# Changing a nanobody against a RelE/ParE family toxin

The surface covered by this nanobody combined a strand with neighboring helices and displayed both aromatic and charged side chains. It belonged to a RelE/ParE family toxin from a type II toxin-antitoxin system of unclassified Candidatus Micrarchaeota. All structures and binding effects described here were computed, not measured.

Target: MYGIEFDSAWDRYFEKLAPDIQKRIWKKILRIKDGLPGRHLHYGIDYFVEEVGQYRVCYKSFEVKKVRRLYFVGDHKEYEKWMRGL

Starting nanobody: QVQLQESGGGLVQAGESLRLSCAASGGIDGVYALGWFRQAPGKEREFVASIFYLNGKTYAMDFVKGRFTISRDNSKNTLYLQMNSLKPEDTAVYYCAALREPSRVYSPDEYDYWGQGTQVTVSS

Backbone model:
Amino acid sequence: MYGIEFDSAWDRYFEKLAPDIQKRIWKKILRIKDGLPGRHLHYGIDYFVEEVGQYRVCYKSFEVKKVRRLYFVGDHKEYEKWMRGL
Amino acid sequence: QVQLQESGGGLVQAGESLRLSCAASGGIDGVYALGWFRQAPGKEREFVASIFYLNGKTYAMDFVKGRFTISRDNSKNTLYLQMNSLKPEDTAVYYCAALREPSRVYSPDEYDYWGQGTQVTVSS
Repeated sequence: MYGIEFDSAWDRYFEKLAPDIQKRIWKKILRIKDGLPGRHLHYGIDYFVEEVGQYRVCYKSFEVKKVRRLYFVGDHKEYEKWMRGL
Repeated sequence: QVQLQESGGGLVQAGESLRLSCAASGGIDGVYALGWFRQAPGKEREFVASIFYLNGKTYAMDFVKGRFTISRDNSKNTLYLQMNSLKPEDTAVYYCAALREPSRVYSPDEYDYWGQGTQVTVSS
């Protein structure tokens, strides 16, 4: 089980989601907290990505500290925009 | 199932302090937020303060800012409300509540689980 942190920009992404989507994302966050095996984002970038329908949740996993930090959530178009700014 | 039990209420004089406790059990790890509400006789239940379970961020109403502090002890699954500089208008039954899924933390209608309440009476 991991500690969960939220990047300072997280609320900006999460708060604009529809309520039913927020609940689905929340359930995925609880699985991430429980140690859901993550898929690395491509290009050697040190992010993990999880899918919820058309939405993507991006986080980093710090195994020594046992912390996962959530950076982004958004639909497919927002995700591609976010990735381009990395 | 989340179960909530308040304690620490009582009769105090204006200007004094009280610390309310809320013991939480039965799956608290899955909640989005914990909150304190209060209800004076003949009035609706009103939001006092909340704490987001996973990151510990807090939100409190302006009428209590600087006087009341919400906090949590993760090791004991206990929610606290430290109430300083109490006024007669703070007299109410105080409830702790749990919000399982993301929603408006200030709205009592959104909360899924409630304690039985603890009476706080502030005399002048």

Numbering runs sequentially along each chain rather than by an antibody scheme, and residues are the binder's unless assigned to the target. Each mutant was compared with the baseline, the best design up to that point.

## R100->L

R100, in CDR3, only grazed target W26. With leucine there, predicted affinity was neither raised nor lowered, and the baseline stood. L100 grazed the same residue, suggesting that this side chain contributed little.

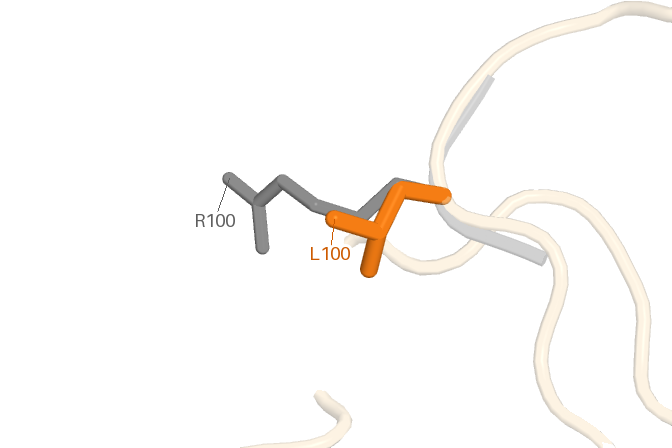
R100->L is shown with the old side chain gray and the new one orange; target residues, blue in these close-ups, are too distant to appear here. Only one of the repeated predictions is pictured each time, with dashes for its possible hydrogen bonds; the text goes by what most predictions agree on, which may be fewer bonds.

## L54->N

L54, in CDR2, rested against target I4, F6, W26 and K33. Under this change, the predicted interface became far weaker, and the mutant could not be placed reliably. Asparagine is close to leucine in size, so its polarity was the likely problem on this largely hydrophobic patch.

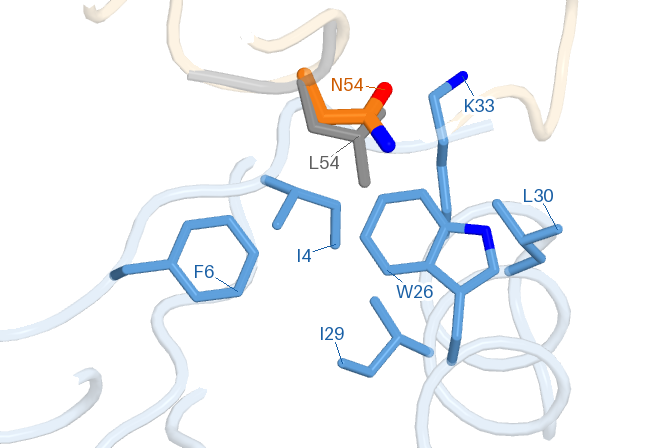
L54->N is overlaid on the baseline pose near target I4, F6, W26 and K33.

## Y32->W/L54->F

Y32, in CDR1, lay against target W26, which L54 also touched along with target I4, F6 and K33. Checked computationally, the pair looked like a downgrade. No dependable pose emerged. The larger side chains may have crowded each other, but neither change was tested alone.

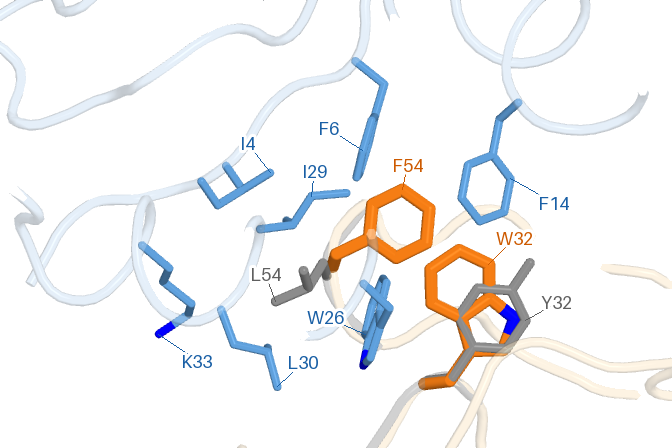
Y32->W/L54->F is overlaid on the baseline pose near target F6, F14 and W26.

## Y32->H

Histidine alone replaced the tyrosine beside target W26. The change sharply lowered predicted affinity and left the binding geometry uncertain. A smaller, more polar ring probably covered the tryptophan less well.

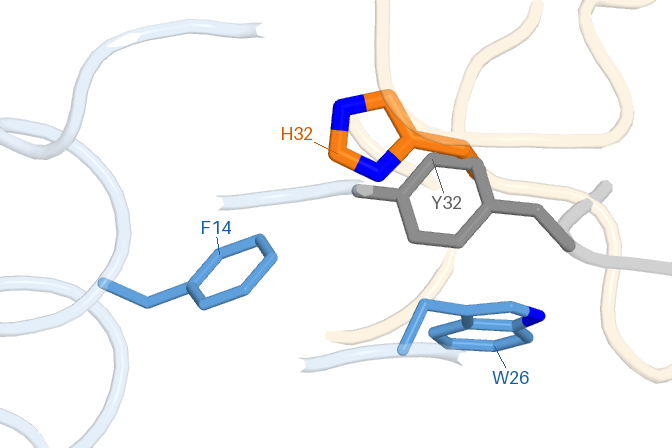
Y32->H is shown with target F14 and W26.

## N55->R

N55, in CDR2, leaned on target F6. The modeled complex suggested that arginine tightened binding, and this mutant became the baseline. R55 kept that contact and added salt bridges to target D11 and E15. Its long, positively charged side chain apparently suited an aromatic surface bordered by acids.

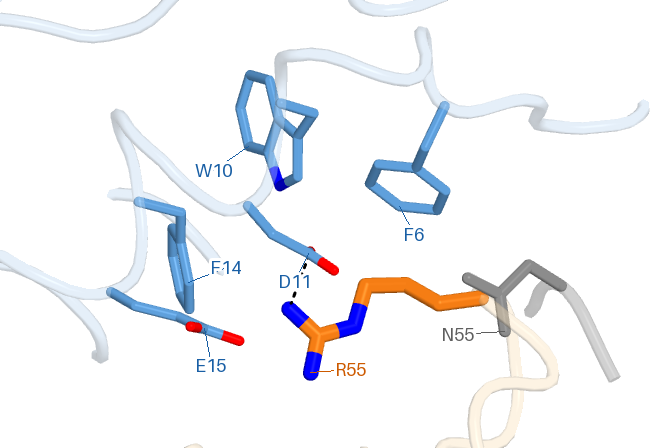
N55->R is shown with target F6, D11 and E15.

## D29->E/L54->H/R55->E

In the new baseline, D29 in CDR1 formed a salt bridge with target K33, L54 touched target F6 and W26, and R55 engaged target F6, D11 and E15. The triple mutant was predicted to be a far weaker binder, with no reliable pose. Repulsion between E55 and the target acids was plausible, as was poorer packing by H54, but the effects could not be separated.

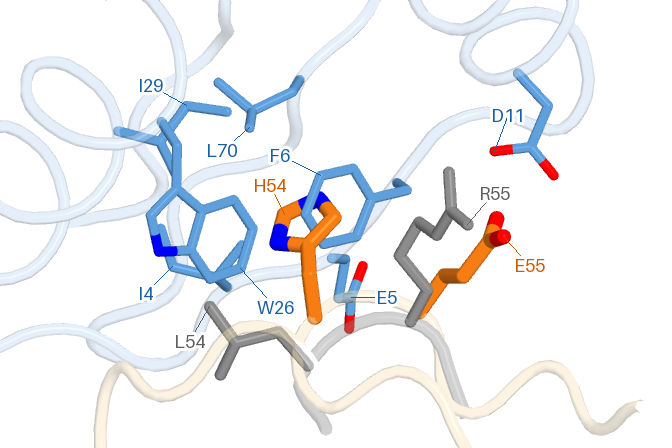
L54->H/R55->E is overlaid on the baseline pose near target F6, D11 and W26.

## Y32->F/P102->L

Y32 touched target F14 and W26, while P102, in CDR3, nestled among target F14, Q22, K23 and W26. Relative to the baseline, predicted affinity was greatly lowered, and the complex could not be modeled confidently. Losing the tyrosine hydroxyl, the compact and rigid proline, or both may have spoiled the fit.

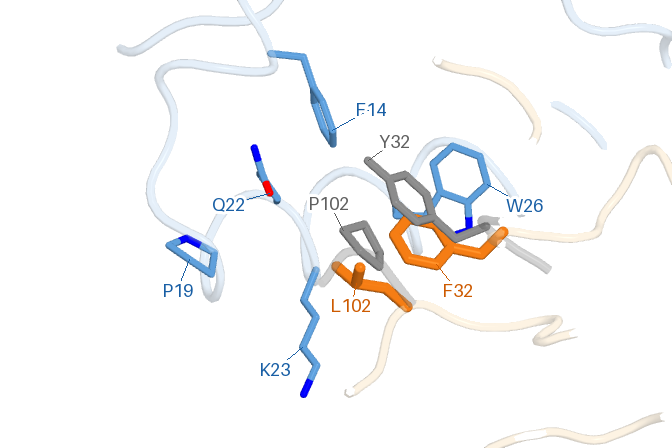
Y32->F/P102->L is shown with target F14, Q22, K23 and W26.

## R55->N/R100->L/E101->D

R55 touched target F6 and paired with target D11 and E15, R100 grazed target W26, and E101 paired with target K27. Under these changes, the predicted interface became much weaker, and its geometry was unresolved. Reverting R55 presumably surrendered its salt bridges, and the shorter D101 may have struggled to reach the lysine. R100->L alone had earlier made no difference.

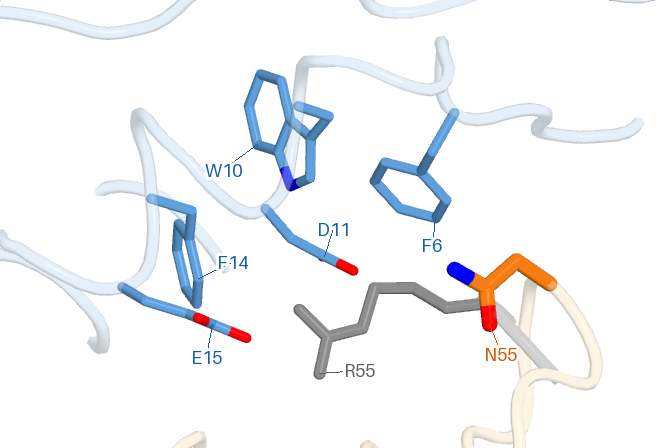
R55->N is shown with target F6, D11 and E15.

## D29->S

Serine replaced the aspartate that paired with target K33. In the calculation this looked like a wash, so D29 stayed. S29 lost the salt bridge and only brushed target L30. The ion pair seemed worth little in this baseline, perhaps because water competed for both charges.

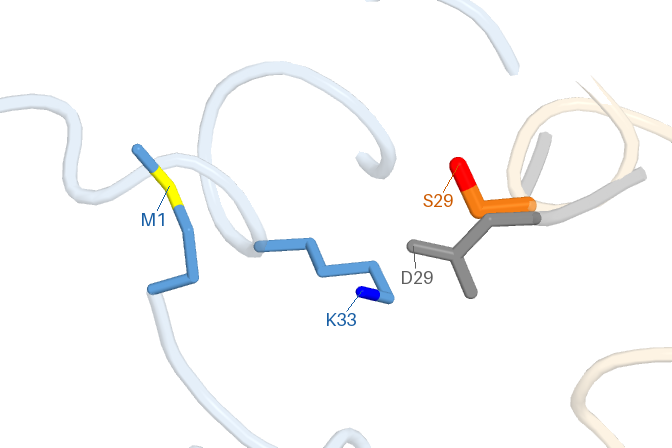
D29->S is shown with target M1 and K33.

## R55->T

R55 lay on target F6 and bridged to target D11 and E15. Threonine lowered predicted affinity. T55 still touched the phenylalanine but made neither salt bridge, supporting the inference that arginine's advantage came from reaching the acids.

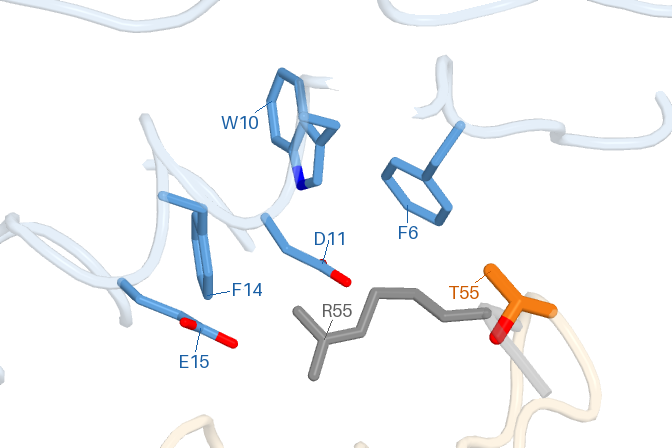
R55->T is shown with target F6, D11 and E15.

## Y32->Q

Glutamine replaced the tyrosine resting against target F14 and W26. Modeling suggested that this loosened binding greatly, and it gave no trustworthy pose. A flexible polar amide was probably a poor substitute for a broad ring between aromatic neighbors.

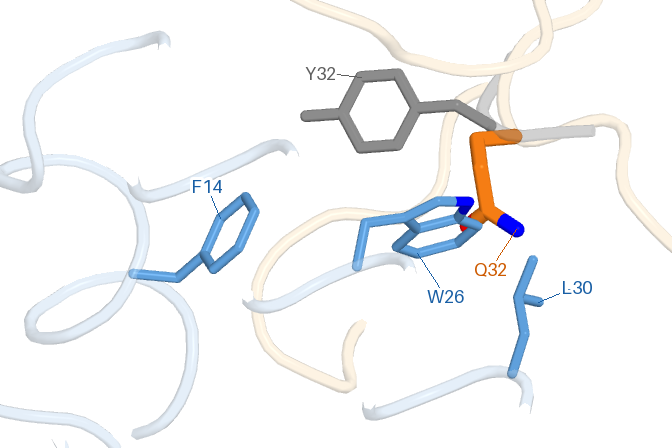
Y32->Q is overlaid on the baseline pose near target F14, W26 and L30.

## I28->V/V31->T

Within CDR1, I28 had no persistent target contact, and V31 just brushed target W26. The mutant was about equal to the baseline in predicted binding and was not kept. V28 and T31 remained similarly peripheral, which probably explained the tolerance.

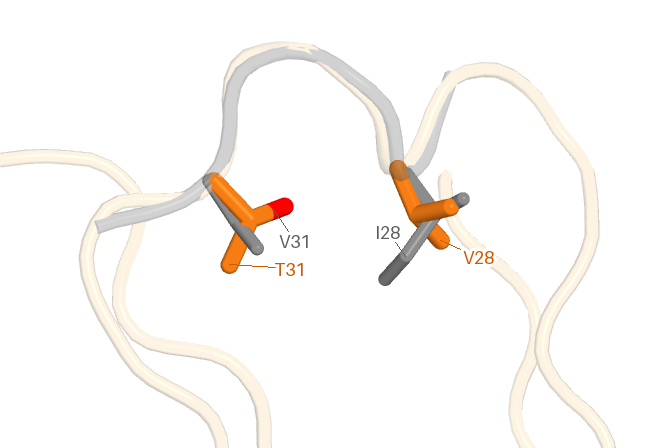
I28->V/V31->T is shown with no target residue near enough to draw.

## G30->R/V31->T/R104->A

G30, in CDR1, lightly touched target W26 and L30, V31 brushed target W26, and R104, in CDR3, had no lasting contact. Predicted affinity was raised, and all three changes entered the baseline.

R30 lay along target L30 and formed a salt bridge with target D34, while T31 and A104 gained no contacts. Elsewhere, D29 now packed against target K33, and the backbone of R100 hydrogen-bonded to target W26. Arginine offered the most visible explanation, although its contribution was not isolated.

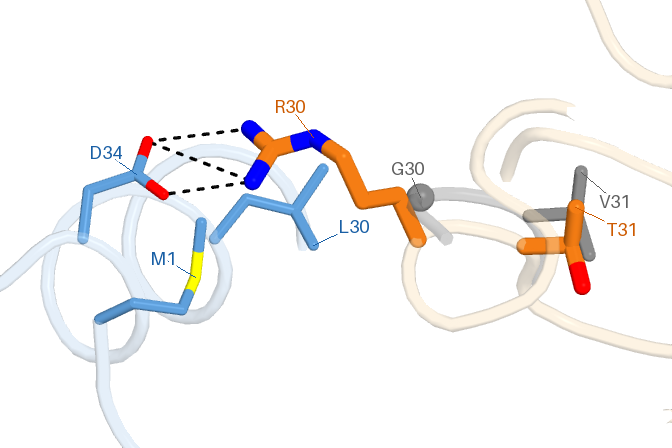
G30->R/V31->T is shown with target M1, L30 and D34.

## R30->S/T31->S/R100->L

R30 engaged target L30 and D34, while T31 and the R100 backbone met target W26. Under these changes, the predicted interface became far weaker. S30 made only glancing contacts and no salt bridge, and D29 lost its packing against target K33. S31 still brushed the tryptophan, and L100 kept the backbone hydrogen bond. This pointed toward position 30 without proving it responsible.

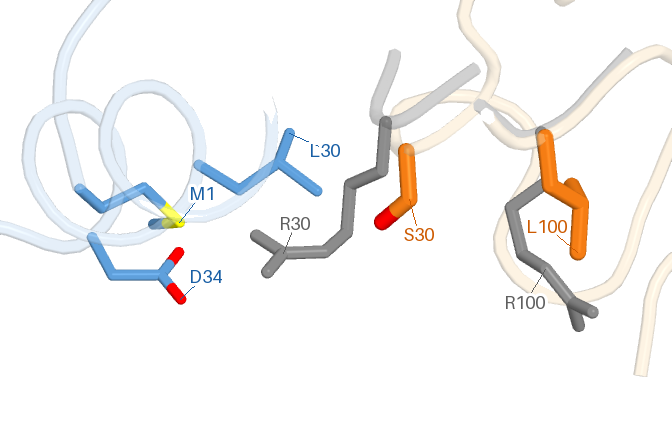
R30->S/R100->L is shown with target M1, L30 and D34.

## L54->W/R55->W/P102->H

L54 touched target I4, F6 and W26; R55 met target F6, D11 and E15; and P102 sat among target F14, Q22, K23 and W26. Evaluated computationally, the mutant looked like a severe downgrade and had no convincing pose. Three bulky rings may have overfilled the interface, and tryptophan could not supply arginine's charge.

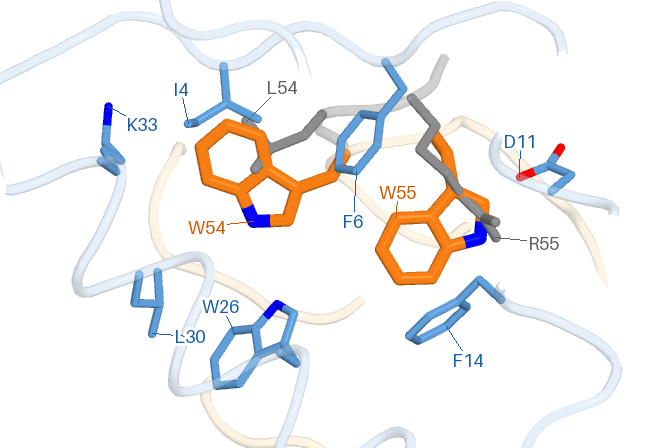
L54->W/R55->W is shown with target I4, F6, D11 and W26.

## L54->I/E101->Q

L54 rested on target I4, F6 and W26, whereas E101 by now only skimmed target K23, W26 and K27. The pair lowered predicted affinity. I54 kept the same partners, and Q101 still skimmed target W26 and K27, so the contacts explained little. Altered branching or the loss of charge near the lysines might have mattered.

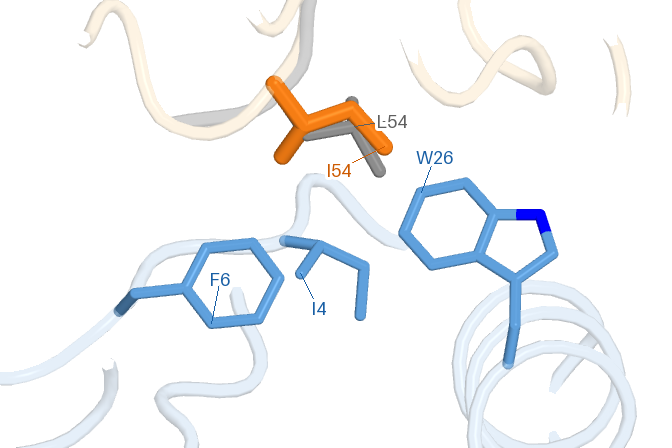
L54->I is shown with target I4, F6 and W26.

## I28->V/Y59->T

Neither I28 nor Y59, in CDR2, touched the target consistently. The modeled complex suggested that the changes tightened binding, and both joined the baseline. V28 and T59 made no steady contact either, leaving the gain unexplained. I28->V had appeared in a neutral pair, which hinted at Y59->T, but neither was tested alone.

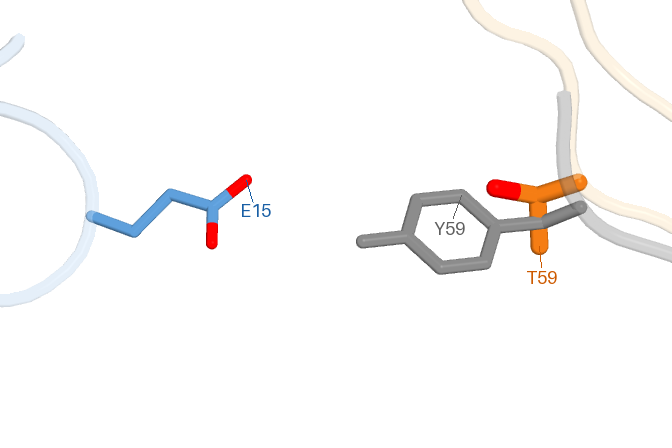
Y59->T is shown with target E15.

## D29->P

D29 both packed against target K33 and formed a salt bridge with it. The proline mutant was predicted to be a much weaker binder than the baseline. P29 had no lasting target contact, and R55 lost its bridge to target E15. Because serine had been tolerated in an earlier baseline, lost charge seemed an insufficient explanation; proline may have distorted CDR1 and shifted the binder.

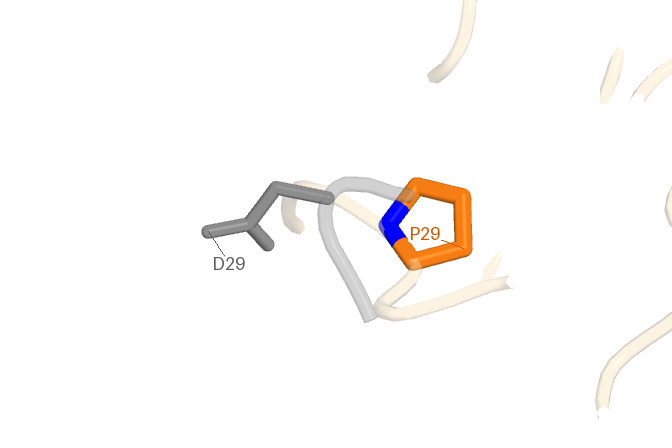
D29->P is shown with the old binder overlaid on the new pose and no target residue near enough to draw.

## I28->V/G30->R/V31->T/N55->R/Y59->T/R104->A

The best design overall carried these six changes and was predicted to bind far better than the starting nanobody, with a confidently modeled interface.

Final nanobody: QVQLQESGGGLVQAGESLRLSCAASGGVDRTYALGWFRQAPGKEREFVASIFYLRGKTTAMDFVKGRFTISRDNSKNTLYLQMNSLKPEDTAVYYCAALREPSAVYSPDEYDYWGQGTQVTVSS

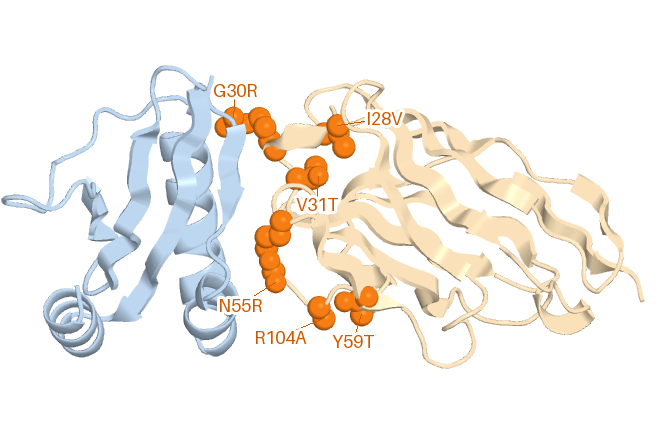
The final complex is shown with the target pale blue, the binder pale orange and the side chains that differ from the start as orange spheres.

The predictions favored a closely fitted hydrophobic center: tyrosine at 32 against target F14 and W26, leucine at 54 against target I4, F6 and W26, and proline at 102 among target F14, Q22, K23 and W26. Every mutant that altered these positions fared worse, although P102 was never changed alone.

Around that center, they favored long, positively charged side chains facing the target's acids. R55 and K57 paired with target D11 and E15, and R30 paired with target D34 while covering target L30. Position 100 bonded to target W26 through its backbone and appeared less dependent on its side chain.

The predictions argued against more polar or bulkier replacements in the center, short or acidic residues at 55, proline at 29 and, less certainly, a small residue at 30.